# A nanobody against ferrous iron transport protein A

The surface this nanobody covers on ferrous iron transport protein A, from Rhodococcus sp. D2-41, combines a helix face, neighbouring strands and adjoining loops. It mixes hydrophobic and charged side chains with exposed backbone.

Target sequence: MNLPRRRGGTGLAAAQVGVLVRLGAVEVDGTERLRLAEFGLRPGAVVTVLSHTAGGGRLVGFGANRIVLDRRTAGRLTVEGVA

Starting nanobody: QVQLQESGGGLVQAGGSLRLSCAASGNPIRYLSVGWYRQAPGKERELVASISRSGSTNYADSVKGRFTISRDNAKNTVYLQMNSLKPEDTAVYYCAAVFGLGEDLSQIKEEDFPYWGQGTQVTVSS

All structures and binding effects here are computed, not measured. Numbering runs sequentially along each chain, without an antibody scheme.

At the outset, the binder's CDR3 hydrogen-bonds to target R66, V68 and D70, while CDR1 meets target R35 and E38. Every mutation is in the binder, and each variant is compared with the reference, the best design so far.

## Variant 1

Q: Is L101D/E103D/K109R/Y115S predicted to be the better binder?

A: No, it is predicted to be worse, and has no reliable pose. In the reference, binder L101 lies against target R35, L36, I67 and L69, E103 and Y115 hydrogen-bond to target D70 and R66 respectively, and K109 touches target A54. Aspartate in leucine's largely hydrophobic site is a plausible culprit, but the mutations' effects cannot be separated.

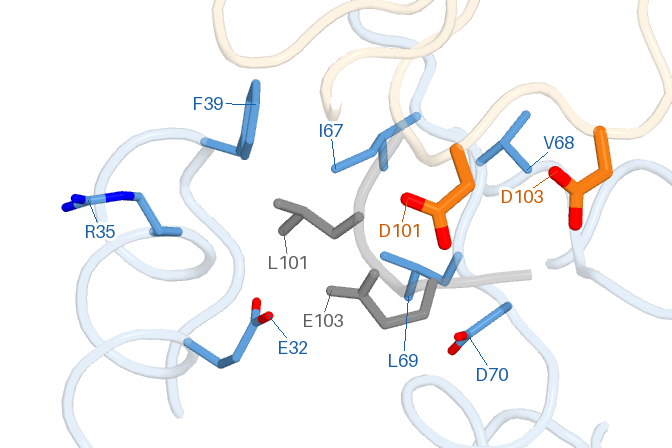
L101D and E103D are laid onto the earlier pose near target R35, I67, L69 and D70, with old side chains gray, new ones orange and target residues blue. Each close-up shows one of several predicted models, with close polar atoms joined by dashes; the discussion ignores those that don't recur across predictions.

## Variant 2

Q: Would the nanobody bind better or worse after G100A?

A: Better, by prediction, and this becomes the reference. Alanine, like glycine, only grazes target I67 and V68, so contacts do not explain the gain. It may stiffen CDR3 in a useful shape.

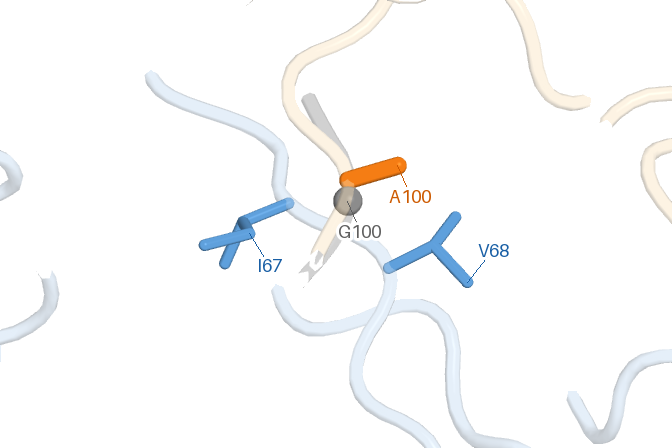
G100A is shown beside target I67 and V68.

## Variant 3

Q: Is it true that L101V would leave binding unaffected?

A: No, predicted binding drops. Valine keeps the backbone hydrogen bonds to target V68 and D70 and the contact with L36, but trades R35 for L69. The shorter side chain may fill the site less well in this loop.

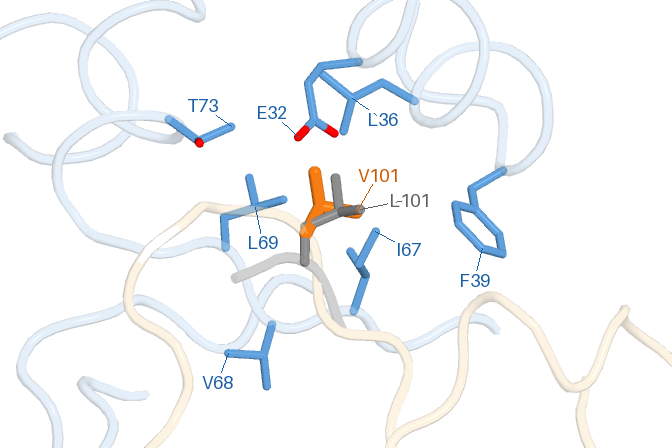
L101V is shown with target residues including L36, V68 and L69.

## Variant 4

Q: Is P114E predicted to improve the binder?

A: No, it comes out worse. Either residue rests against target R66, and glutamate forms no salt bridge despite the opposite charge. Losing proline's rigidity may be the cost.

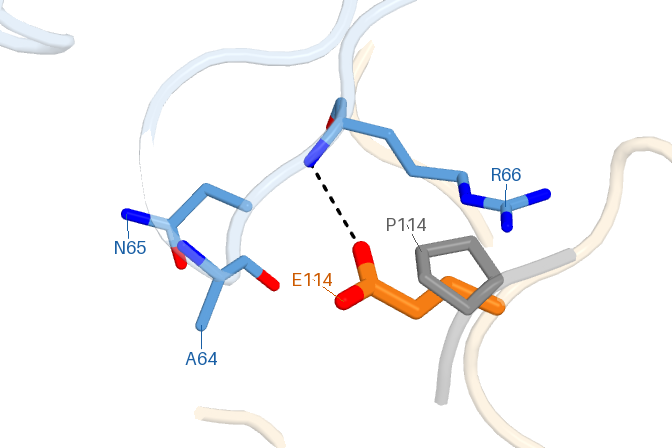
P114E is shown near target A64, N65 and R66.

## Variant 5

Q: Would binding be stronger or weaker after L101P?

A: Far weaker in the prediction, with no dependable pose. Binder L101 touches target R35 and L36 and makes backbone hydrogen bonds with V68 and D70. Proline lacks an amide hydrogen and restricts the backbone, which probably disrupts that pairing.

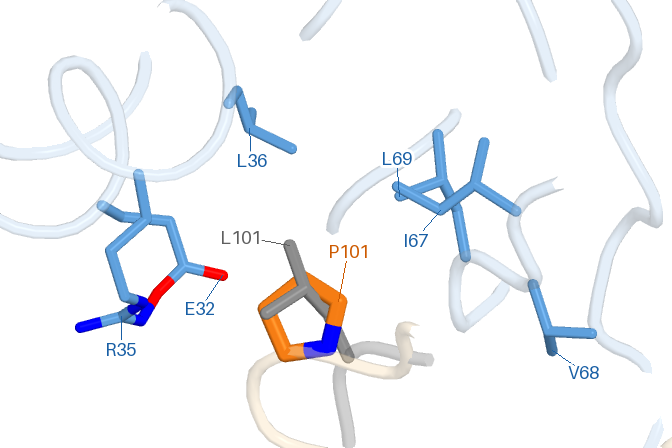
L101P is shown with target R35, L36, V68 and L69.

## Variant 6

Q: Would V98I/F99K/L101V/L105I leave binding unchanged?

A: No, predicted binding rises greatly, and this becomes the reference. Binder I98 adds target R66 to its V68 contact. K99 retains phenylalanine's contacts with target F39 and I67 and its backbone bonding to V68. V101 keeps its backbone bonds and now nestles among target E32, L36, F39, L69 and T73. Position 105, previously without a steady partner, meets target V68, L69 and D70.

Elsewhere, binder N27 reaches target F39, P28 reaches R35, and R53 forms a salt bridge with E32. No single mutation can take the credit from this comparison. L101V was unfavorable alone, so its effect may depend on its neighbours.

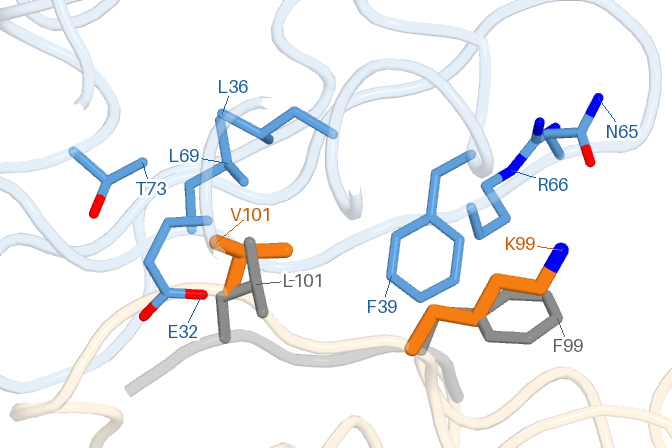
L101V and F99K are shown with target E32, L36, F39, L69 and T73.

## Variant 7

Q: Is P28L/R53T/K99L/V101I predicted to be the stronger binder?

A: No, it is predicted to be weaker, and the pose shifts. Binder position 28 gives up target R35 and just brushes E38, while T53 loses the salt bridge to target E32. L99 adds target R35 and L36, and I101 loses F39. Binder E103 and D104 lose their backbone hydrogen bonds to target D70, with E103 bonding to target T53 and G57 instead. The new contacts apparently fail to repay the losses.

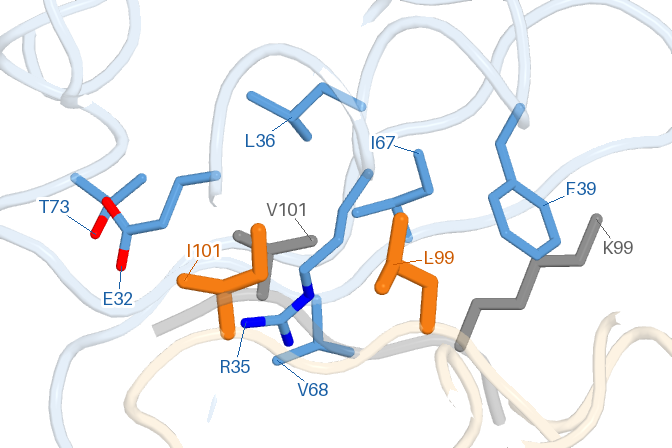
V101I and K99L are shown with target E32, R35, L36, F39 and I67.

## Variant 8

Q: Would the nanobody bind better or worse after I108F?

A: Far worse, according to the model. Phenylalanine still touches target V68, but binder N27 and P28 lose the target helix, and D104 loses its hydrogen bond to target D70. The bulky ring may displace the loop.

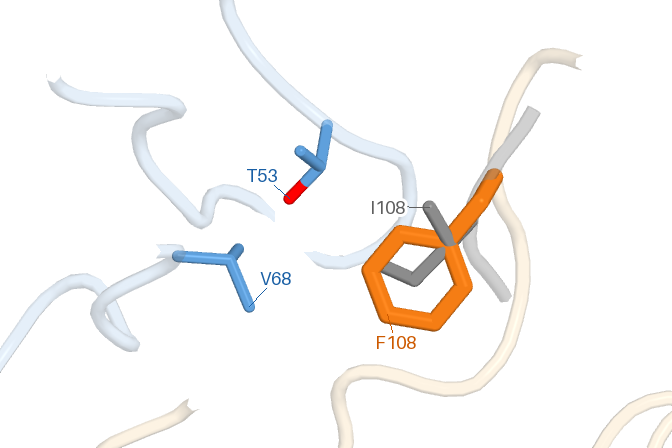
I108F is shown beside target T53 and V68.

## Variant 9

Q: Is it true that I108L would have no effect on binding?

A: No, binding is expected to fall. Leucine keeps target V68 and adds T53, yet binder P28 leaves target R35, and the hydrogen bonds from binder D104 and S106 to target D70 and A54 disappear. Since leucine matches isoleucine in size, branching shape seems to matter too.

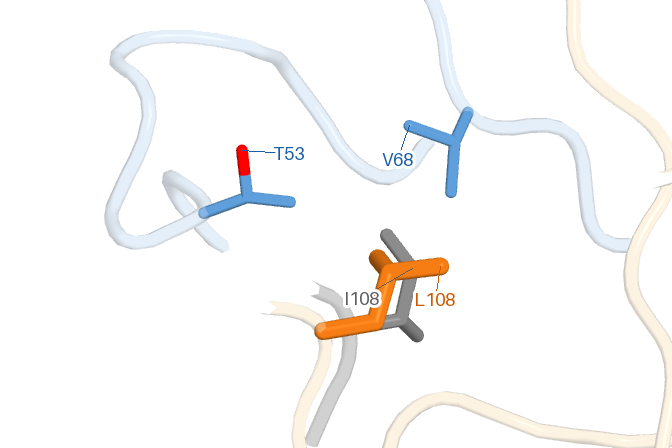
I108L is shown beside target T53 and V68.

## Variant 10

Q: Does I98V give the better predicted binder?

A: No, a worse one. Valine still touches target R66 and V68, and binder Q107 gains target A54, but the N27 and P28 contacts and D104's bond to target D70 are lost. This reversal supports a contribution from V98I in variant 6, perhaps because the extra carbon helps seat the loop.

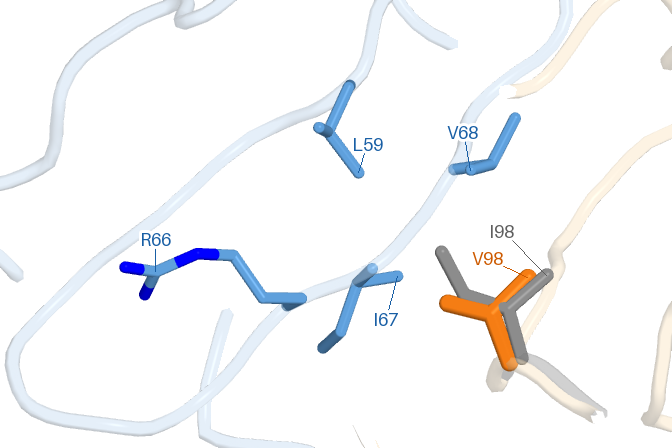
I98V is shown with target L59, R66, I67 and V68.

## Variant 11

Q: Would K99L strengthen or weaken binding?

A: It is predicted to weaken it greatly. Leucine preserves the contacts with target F39, I67 and V68. However, binder D104 and S106 lose their hydrogen bonds, V101 leaves target E32, and binder E103 sits close to the like-charged target D70. Lysine shows no salt bridge, so any benefit from its charge or flexibility is probably indirect.

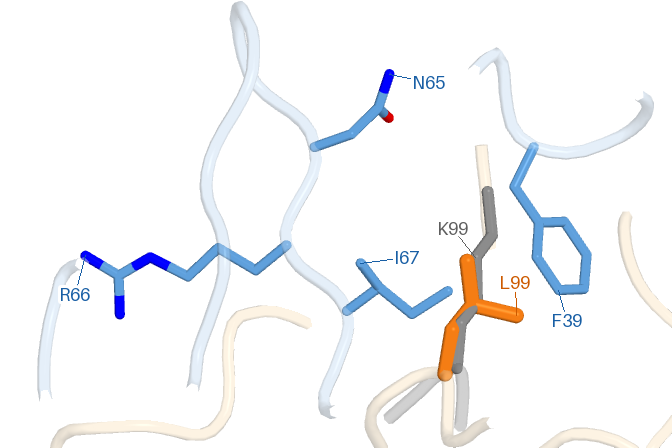
K99L is shown with target F39, N65, R66 and I67.

## Variant 12

Q: Would binding stay the same after I105W?

A: No, computed binding falls sharply. Isoleucine fits against target V68, L69 and D70, whereas tryptophan finds no lasting contact, suggesting that it is too large. Binder Y31 gains a hydrogen bond to target R35, but the N27 and P28 contacts and S106's bond to target A54 vanish.

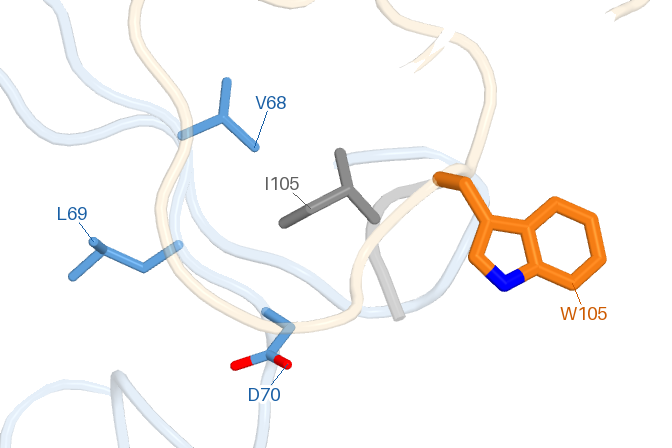
I105W is shown near target V68, L69 and D70.

## Variant 13

Q: Is G102S/D104G/S106R/D112S predicted to bind better?

A: No, far worse, and its placement is uncertain. In the reference, binder G102 skims target E32, D70 and T73, D104 hydrogen-bonds through its backbone to D70, S106 bonds to the backbone of A54 and G55, and D112 touches L59. Altering the loop's flexibility or crowding the A54 site could be responsible, but neither is isolated.

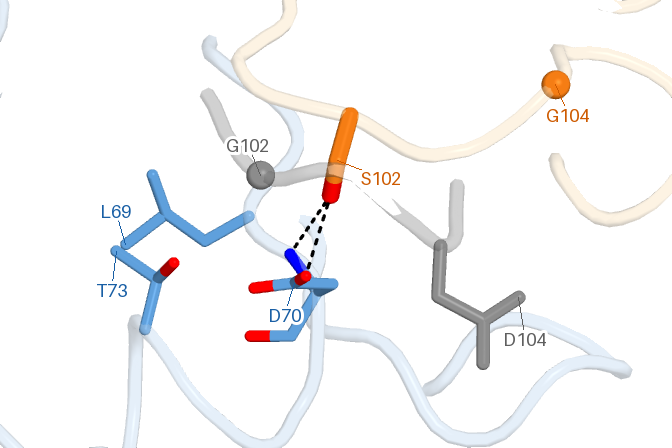
G102S and D104G are shown with target L69, D70 and T73.

## Variant 14

Q: Would the nanobody bind better or worse after Y31W?

A: Better, in the prediction, making this the reference. Tyrosine lies against target R35 and F39, while tryptophan spans T31, E32 and R35. Binder D104 also settles against target D70. The broader ring's coverage of the helix seems to outweigh the lost salt bridge between binder R53 and target E32.

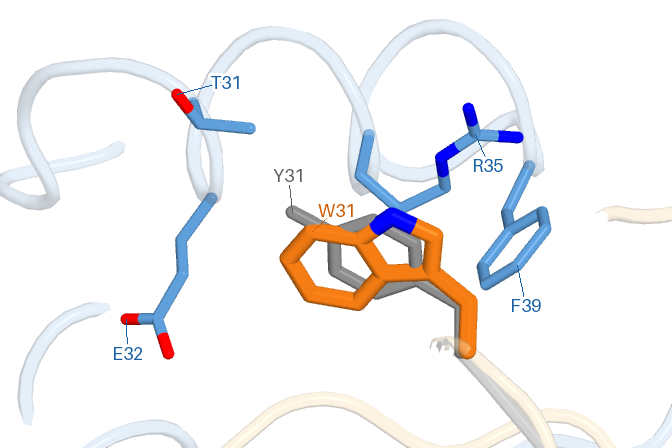
Y31W is shown with target T31, E32, R35 and F39.

## Variant 15

Q: Is it true that G102K would leave binding unaffected?

A: No, a large drop is predicted. Lysine presses against target E32 and D70, which glycine only skims, but forms no salt bridge. Binder N27 and P28 lose their contacts, and W31 exchanges target T31 for F39. Despite the acidic surroundings, there may be too little room.

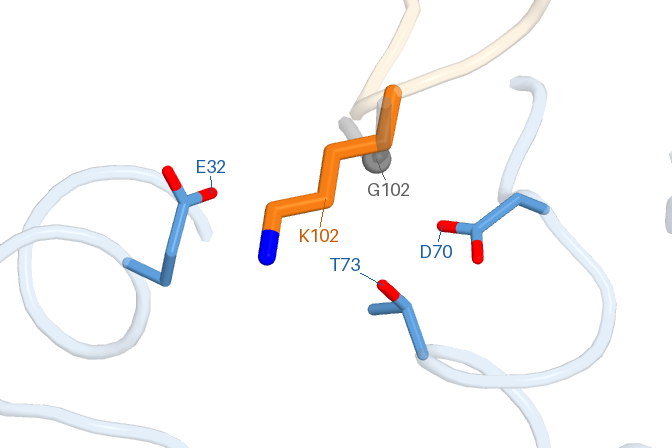
G102K is shown with target E32, D70 and T73.

## Variant 16

Q: Is N27A predicted to be the better binder?

A: No, it is predicted to be far worse. Alanine fails to hold asparagine's contact with target F39. Binder P28 leaves target R35, W31 moves from T31 and E32 toward F39, and binder R53 approaches the like-charged R35. Asparagine may help organize CDR1 as a whole.

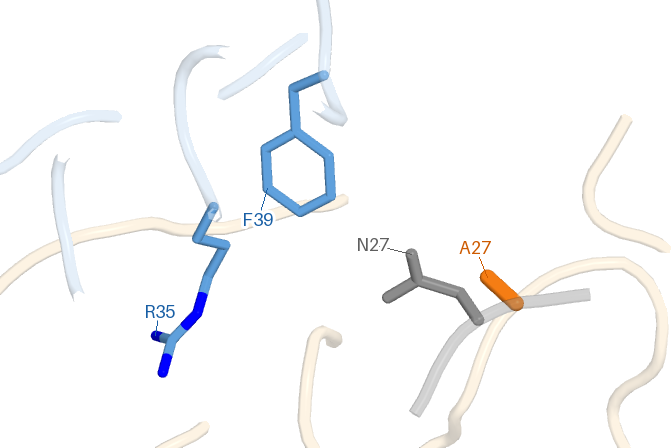
N27A is shown near target R35 and F39.

## The resulting design

The best design is variant 14, carrying Y31W/V98I/F99K/G100A/L101V/L105I. It has a confidently modelled interface and is predicted to bind far better than the start.

Final sequence: QVQLQESGGGLVQAGGSLRLSCAASGNPIRWLSVGWYRQAPGKERELVASISRSGSTNYADSVKGRFTISRDNAKNTVYLQMNSLKPEDTAVYYCAAIKAVGEDISQIKEEDFPYWGQGTQVTVSS

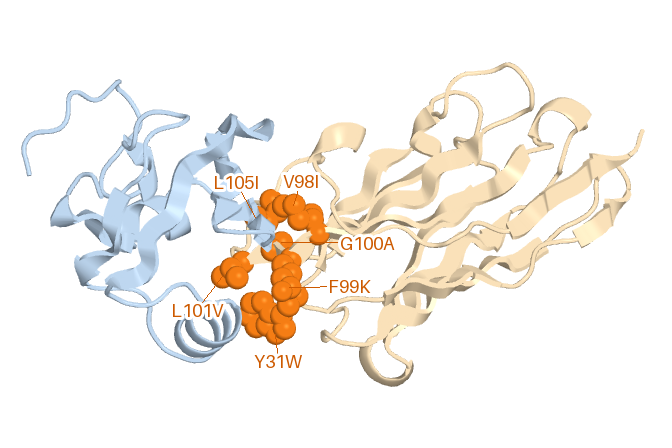
The final complex has the target in pale blue, the binder in pale orange and side chains that differ from the start as orange spheres.

## What this target wants

The predictions favor a CDR3 whose backbone, at positions 99, 101, 103 and 104, hydrogen-bonds with target V68 and D70. Around V68, they favor isoleucine at binder 98, 105 and 108. They also prefer lysine over leucine at 99, alanine at 100, glycine at 102 and proline at 114. Valine suits 101 alongside the other mutations of variant 6, and S106 supplies a hydrogen bond to target A54.

On the target helix, the predictions favor a broad tryptophan at binder 31, with N27 against target F39 and P28 against R35.

They disfavor proline at 101, large aromatics at 105 and 108, and trimming 27 or 98. Charges placed near opposite charges, at 102 and 114, also fare poorly. Even a mutation that keeps its own contacts can cost predicted binding when contacts elsewhere slip.